# Mutating an antibody Fv against a Pseudomonadota thioesterase

The starting design was an antibody Fv set against the strands and loops of a thioesterase from Pseudomonadota. Every structure and binding outcome described here was computed, not measured.

Target: MNDTLTYRGAVYPWHCDHMGHMNVMWYVGKFDEATWQLFSLLGLAPSRLRAEGAGMAAVEQRIEYRRELHAGDVLSIHSRVLELKDKSIEFRHEMRNDETGEIAAVTTLVGVHLDTLARRARAFPADIRERIDAWRAAEARE

Starting design: VH: EVQLVESGGGLIQPGGSLRLSCVVSGFTVSKNAMSWIRQAPGKGLEWVSVIYVRDITHYADSVKGRFTISRDSSQNTLYLQMNSLRAEDTAVYYCARTNPGFPAWGQGTLVTVSS VL: DIQMTQSPSPLSASVGDRVTITCQASQDIFSDLNWYQQKPGKAPKLLIHDYKYRNAGVPSRFSGSGSGTDFTFTISSLQPEDIATYYCQQRFHHPYTFGGGTKVEIK

Residues are numbered sequentially along each chain. Heavy-chain CDR-H2 lay against target R96 and the D98–T100 loop. The light chain faced a highly charged surface: its D32 paired with target R66 and R92, its D50 with R80 and R92, and its R91 with E94. Light-chain Y53 rested on target L82 and E90, while CDR-L3 reached R66, R67 and E102.

## Trial 1: light-chain D50→H

Light-chain D50→H underperformed the starting design by a wide margin in silico and was dropped. The aspartate in CDR-L2 had formed salt bridges with target R80 and R92, and with histidine no reliable pose emerged. Pairing with those arginines apparently mattered more than any repulsion from nearby E94.

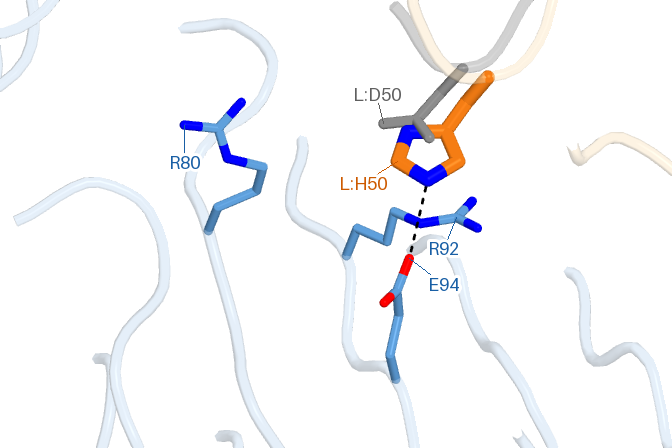
Light-chain D50→H beside target R80, R92 and E94, with the old side chain gray, the new one orange and target residues blue. Dashes in these pictures mark polar contacts in a single prediction; a bond that most other predictions lack is treated as absent in the text.

## Trial 2: heavy-chain R54→A

The predicted effect of heavy-chain R54→A was positive, making this the current lead. The CDR-H2 arginine had paired with target D98 but also sat near R8. Alanine still touched D98, so relief from charge repulsion probably outweighed the lost salt bridge.

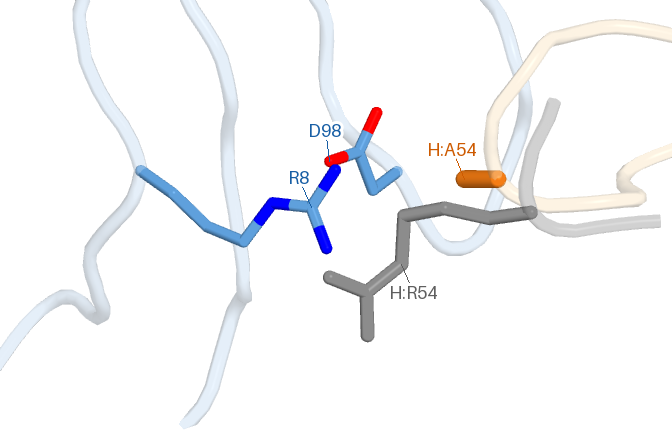
Heavy-chain R54→A with target R8 and D98.

## Trial 3: heavy-chain N99→G, light-chain F30→Y and F92→W

Together, heavy-chain N99→G and light-chain F30→Y and F92→W underperformed in silico and were discarded. The larger aromatics merely reproduced the old contacts around target E64, R66 and R67. Glycine in CDR-H3 gave up packing on target D3, and heavy-chain R97 lost its salt bridge to E139. No single mutation could be blamed.

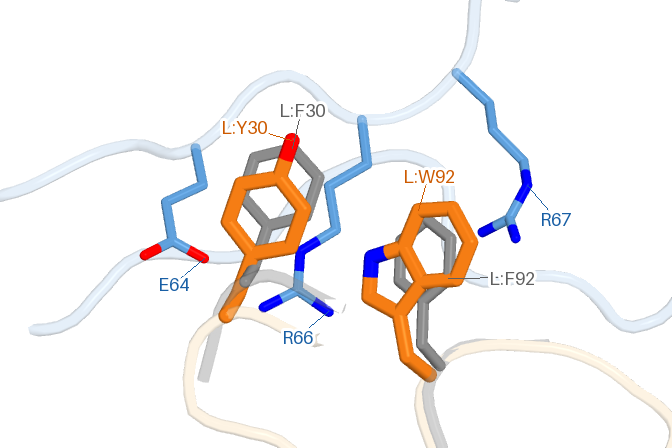
Light-chain F92→W and F30→Y with target E64, R66 and R67.

## Trial 4: heavy-chain V53→D

Heavy-chain V53→D outperformed the current lead in silico and replaced it. Valine had only grazed target H78, whereas aspartate hydrogen-bonded to it and formed salt bridges with R8 and R96. An acid seemed to suit this basic patch, even though salt bridges elsewhere, including light-chain D50 to target R92, dropped out.

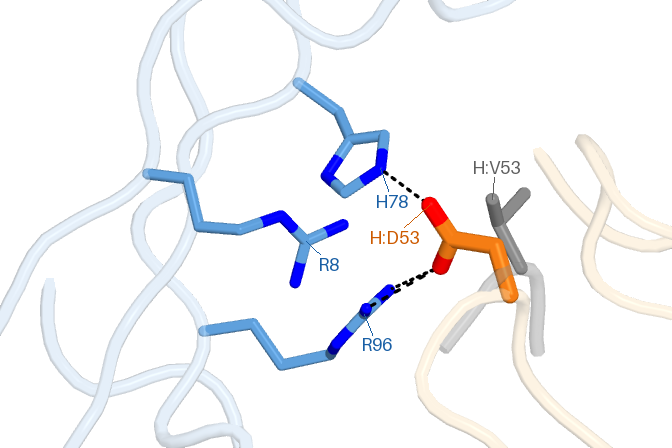
Heavy-chain V53→D with target R8, H78 and R96.

## Trial 5: heavy-chain D55→G and T98→S, light-chain R91→Y

Combining heavy-chain D55→G and T98→S with light-chain R91→Y had a positive predicted effect, and all three were carried forward. Neither heavy-chain position made lasting target contact before or after. In CDR-L3, R91 had paired with target E94 while crowding R80 and R92 with positive charge; tyrosine instead hydrogen-bonded to R80. Light-chain H49 and D50 also gained packing on target L82. Reduced repulsion is a plausible explanation, though the mutations were not tested separately.

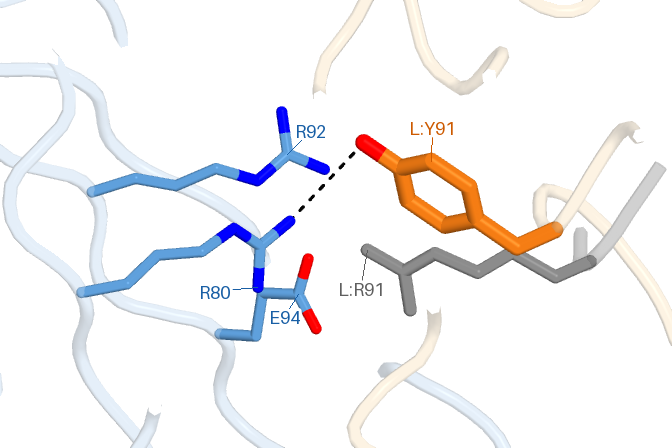
Light-chain R91→Y with target R80, R92 and E94.

## Trial 6: heavy-chain Y52→T

Heavy-chain Y52→T was about neutral in silico, so the current lead stood. Threonine lost the ring's packing against target R96, while new contacts appeared elsewhere. Either the packing contributed little or those gains offset it.

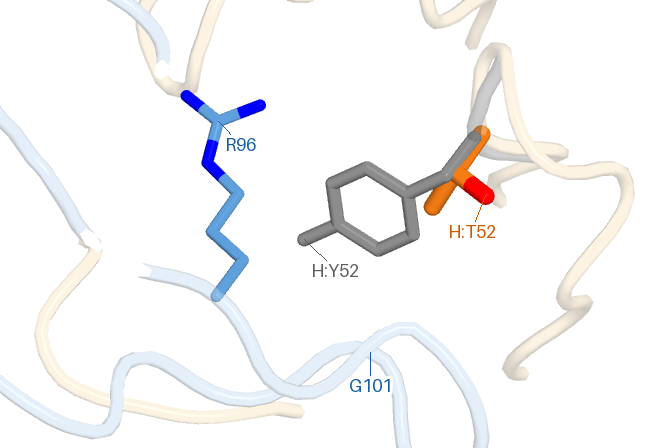
Heavy-chain Y52→T with target R96 and G101.

## Trial 7: light-chain Y53→K

For light-chain Y53→K, the predicted effect was strongly negative, and tyrosine stayed. This CDR-L2 ring had covered target L82, E83 and E90 and hydrogen-bonded to E90. The lysine variant could not be placed with confidence, suggesting that a charge complementary to the glutamates was no substitute for the ring's fit.

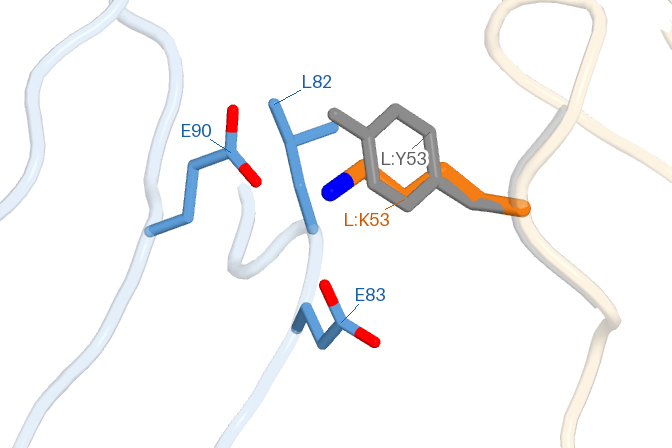
Light-chain Y53→K, overlaid on the earlier design's pose, with target L82, E83 and E90.

## Trial 8: light-chain S31→D

Light-chain S31→D made little predicted difference and was not kept. The CDR-L1 serine had just brushed target R92. Aspartate gained a salt bridge with R62 but also approached E64, so attraction and repulsion may have cancelled.

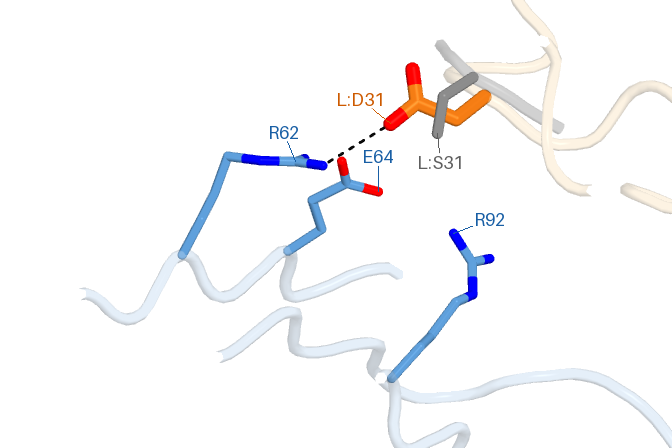
Light-chain S31→D with target R62, E64 and R92.

## Trial 9: light-chain F30→S

With light-chain F30→S, the design outperformed the current lead in silico and took its place. Phenylalanine in CDR-L1 had leaned against target E64, and serine hydrogen-bonded to it. A small polar group probably suited that carboxylate better than a hydrophobic ring did.

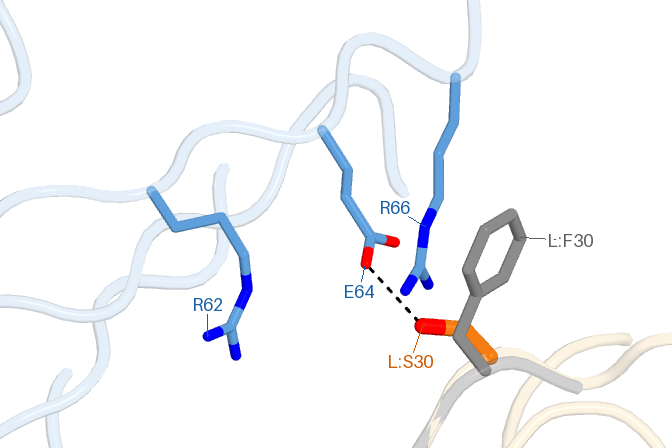
Light-chain F30→S with target R62, E64 and R66.

## Trial 10: light-chain Y53→L

Light-chain Y53→L underperformed in silico and was set aside. Leucine kept contact with target L82 but lost E83 and E90, including the hydrogen bond, and light-chain H49 and D50 slipped off L82. Taken with the lysine result, this suggested that the site favored both tyrosine's broad ring and its hydroxyl.

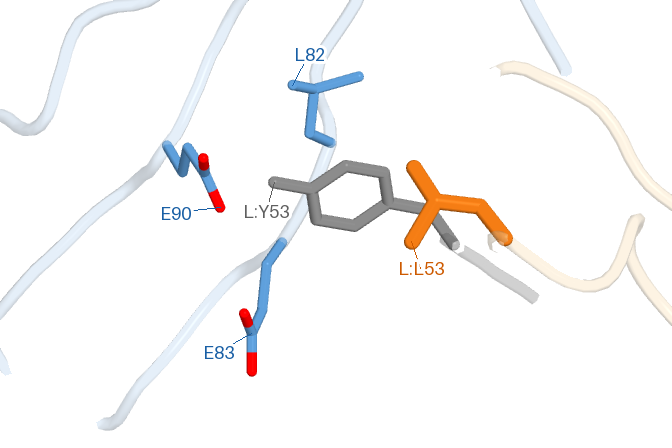
Light-chain Y53→L with target L82, E83 and E90.

## Trial 11: heavy-chain Y52→R

The predicted effect of heavy-chain Y52→R was negligible, and the current lead was retained. Arginine packed against target R96 as tyrosine had, despite their like charges. Since threonine had also been tolerated, this position appeared permissive.

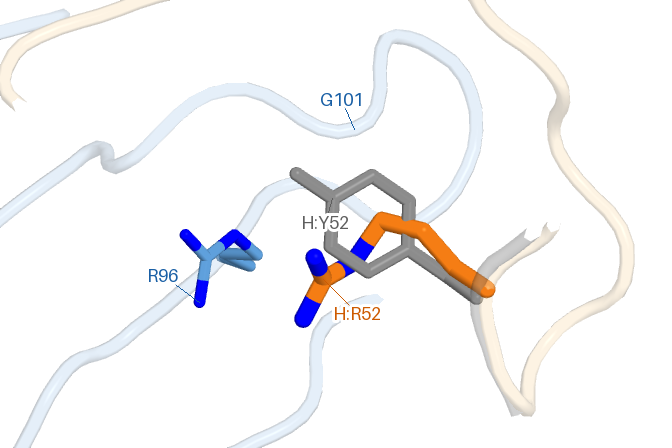
Heavy-chain Y52→R with target R96 and G101.

## Trial 12: heavy-chain N99→S

Heavy-chain N99→S ran roughly level with the current lead in silico and was not adopted. Serine preserved the contact with target D3 and added M1, whose backbone also hydrogen-bonded to heavy-chain R97. These additions at the probably flexible N-terminus brought no evident benefit.

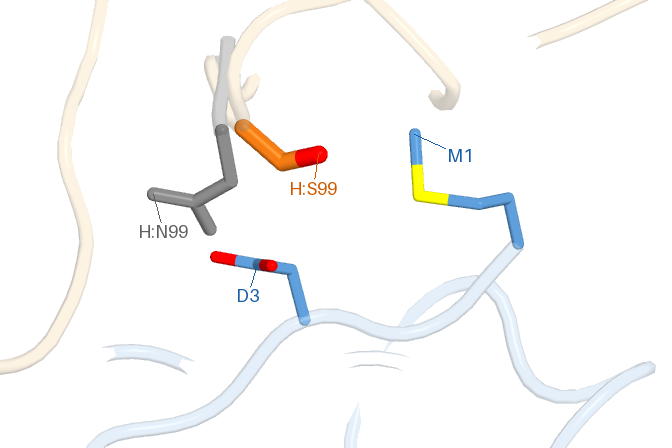
Heavy-chain N99→S with target M1 and D3.

## Trial 13: heavy-chain Y52→G, light-chain Y91→L and H94→F

Heavy-chain Y52→G with light-chain Y91→L and H94→F had a negative predicted effect, leaving the current lead in place. Glycine lost the packing on target R96, leucine the hydrogen bond to R80, and phenylalanine the one to E102. Given the earlier tolerance at heavy-chain 52, the nonpolar CDR-L3 replacements are the likelier cause, although glycine could have loosened CDR-H2.

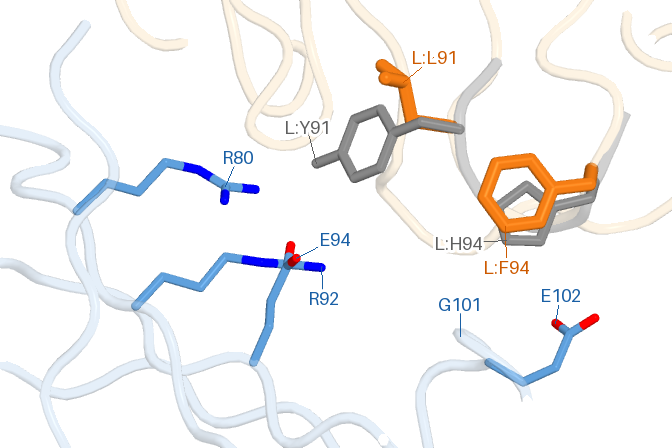
Light-chain H94→F and Y91→L with target R80, R92, E94, G101 and E102.

## Trial 14: heavy-chain N32→Y, light-chain H49→W and H94→Y

The combination of heavy-chain N32→Y and light-chain H49→W and H94→Y badly underperformed in silico and was dropped. In CDR-H1, tyrosine only skimmed the target, as asparagine had. The framework tryptophan added target R80 to its contacts with M1 and L82, but neighboring light-chain D50 lost L82. Light-chain Y94 failed to keep the hydrogen bond to E102. Crowding and that lost bond may both have contributed.

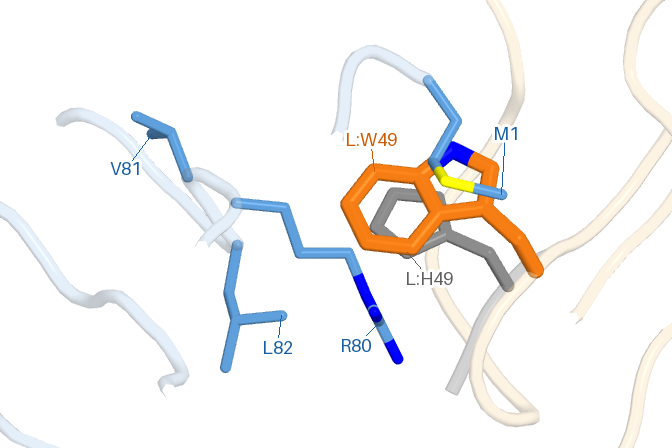
Light-chain H49→W with target M1, R80, V81 and L82.

## Trial 15: heavy-chain A54→Q and I56→F, light-chain N55→R

For heavy-chain A54→Q and I56→F plus light-chain N55→R, the predicted effect was sharply negative, and none was kept. Glutamine gained a hydrogen bond to target R8, and phenylalanine retained packing on D98 and E99, so those contacts do not explain the drop. Arginine, however, lost asparagine's hydrogen bond to the target M1 backbone. Light-chain H93 and H94 also lost their bonds to R67 and E102, hinting at a wider shift.

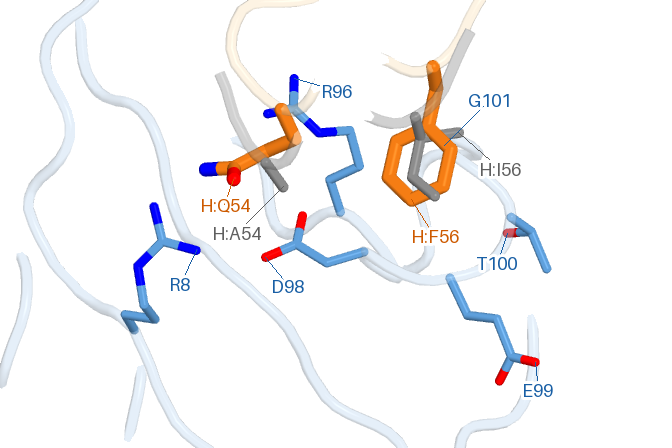
Heavy-chain I56→F and A54→Q with target R8, R96 and D98–G101.

## Trial 16: light-chain D32→A

Light-chain D32→A underperformed in silico, so aspartate remained. Its salt bridges to target R66 and R92 gave way to a glancing contact with R66. Neighboring light-chain S31 picked up hydrogen bonds to E64 and R66, but these apparently could not replace the charge pairing.

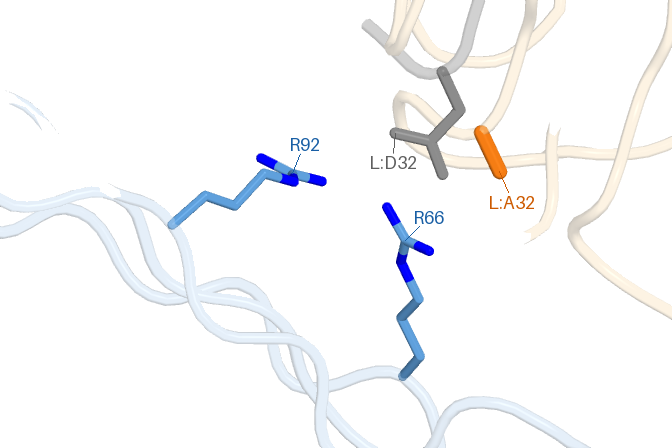
Light-chain D32→A with target R66 and R92.

## Trial 17: heavy-chain P100→R, light-chain S31→Y and D32→P

Heavy-chain P100→R with light-chain S31→Y and D32→P had a strongly negative predicted effect and was discarded. No dependable pose was found. Heavy-chain P100 and light-chain S31 had touched the target only lightly, but light-chain D32 had paired with R66 and R92. Losing that acid, adding positive charge near target R80 and reshaping the loops are all possible causes.

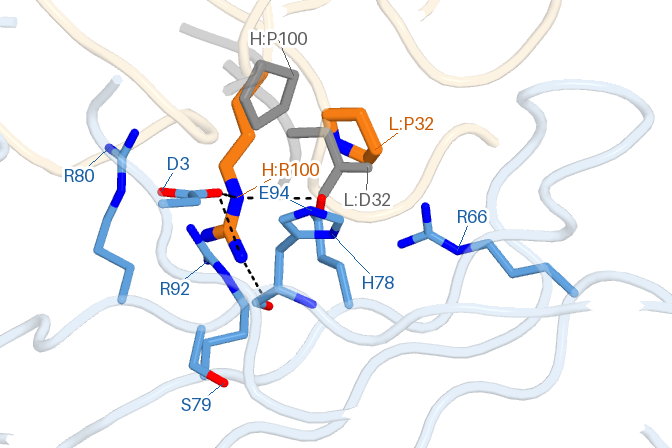
Heavy-chain P100→R and light-chain D32→P with target residues including R66, R80, R92 and E94.

## The final design and what this target favors

The best design was the lead from trial 9, carrying heavy-chain V53→D, R54→A, D55→G and T98→S and light-chain F30→S and R91→Y. It far outperformed the start in silico, with a confidently predicted interface.

Final design: VH: EVQLVESGGGLIQPGGSLRLSCVVSGFTVSKNAMSWIRQAPGKGLEWVSVIYDAGITHYADSVKGRFTISRDSSQNTLYLQMNSLRAEDTAVYYCARSNPGFPAWGQGTLVTVSS VL: DIQMTQSPSPLSASVGDRVTITCQASQDISSDLNWYQQKPGKAPKLLIHDYKYRNAGVPSRFSGSGSGTDFTFTISSLQPEDIATYYCQQYFHHPYTFGGGTKVEIK

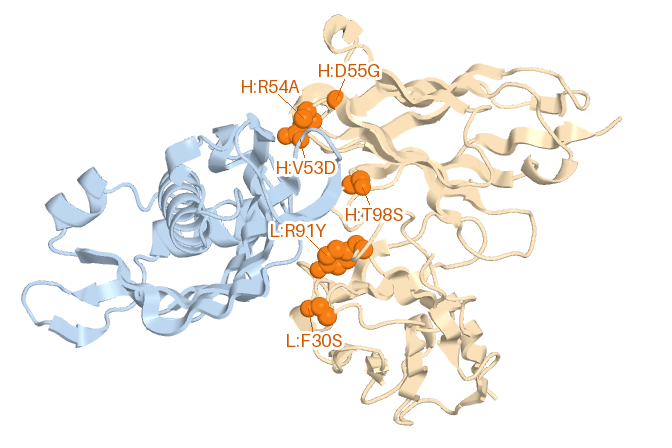
The final complex, with the target pale blue, the binder pale orange and side chains that differ from the start as orange spheres.

The predictions favor acids facing the target's arginines: light-chain D32 at R66 and R92, light-chain D50 at R80 and R92, and heavy-chain D53 at R8. They also favor tyrosine at light-chain 53, spanning target L82, E83 and E90, a small polar residue at light-chain 30 beside E64, and a small uncharged one at heavy-chain 54. Hydrogen bonds from light-chain Y91 to target R80 and H94 to E102 look worth keeping, though that evidence came from combined mutations.

Heavy-chain 52 and 99 and light-chain 31 tolerated the single substitutions tried, without predicted gain. The models argue against removing the light-chain acids, replacing light-chain Y53 with lysine or leucine, and placing positive charge beside target R8 or, less certainly, R80 and R92. None of the combinations that introduced bulkier aromatics at light-chain 49, 92 or 94 or heavy-chain 56 improved predicted binding.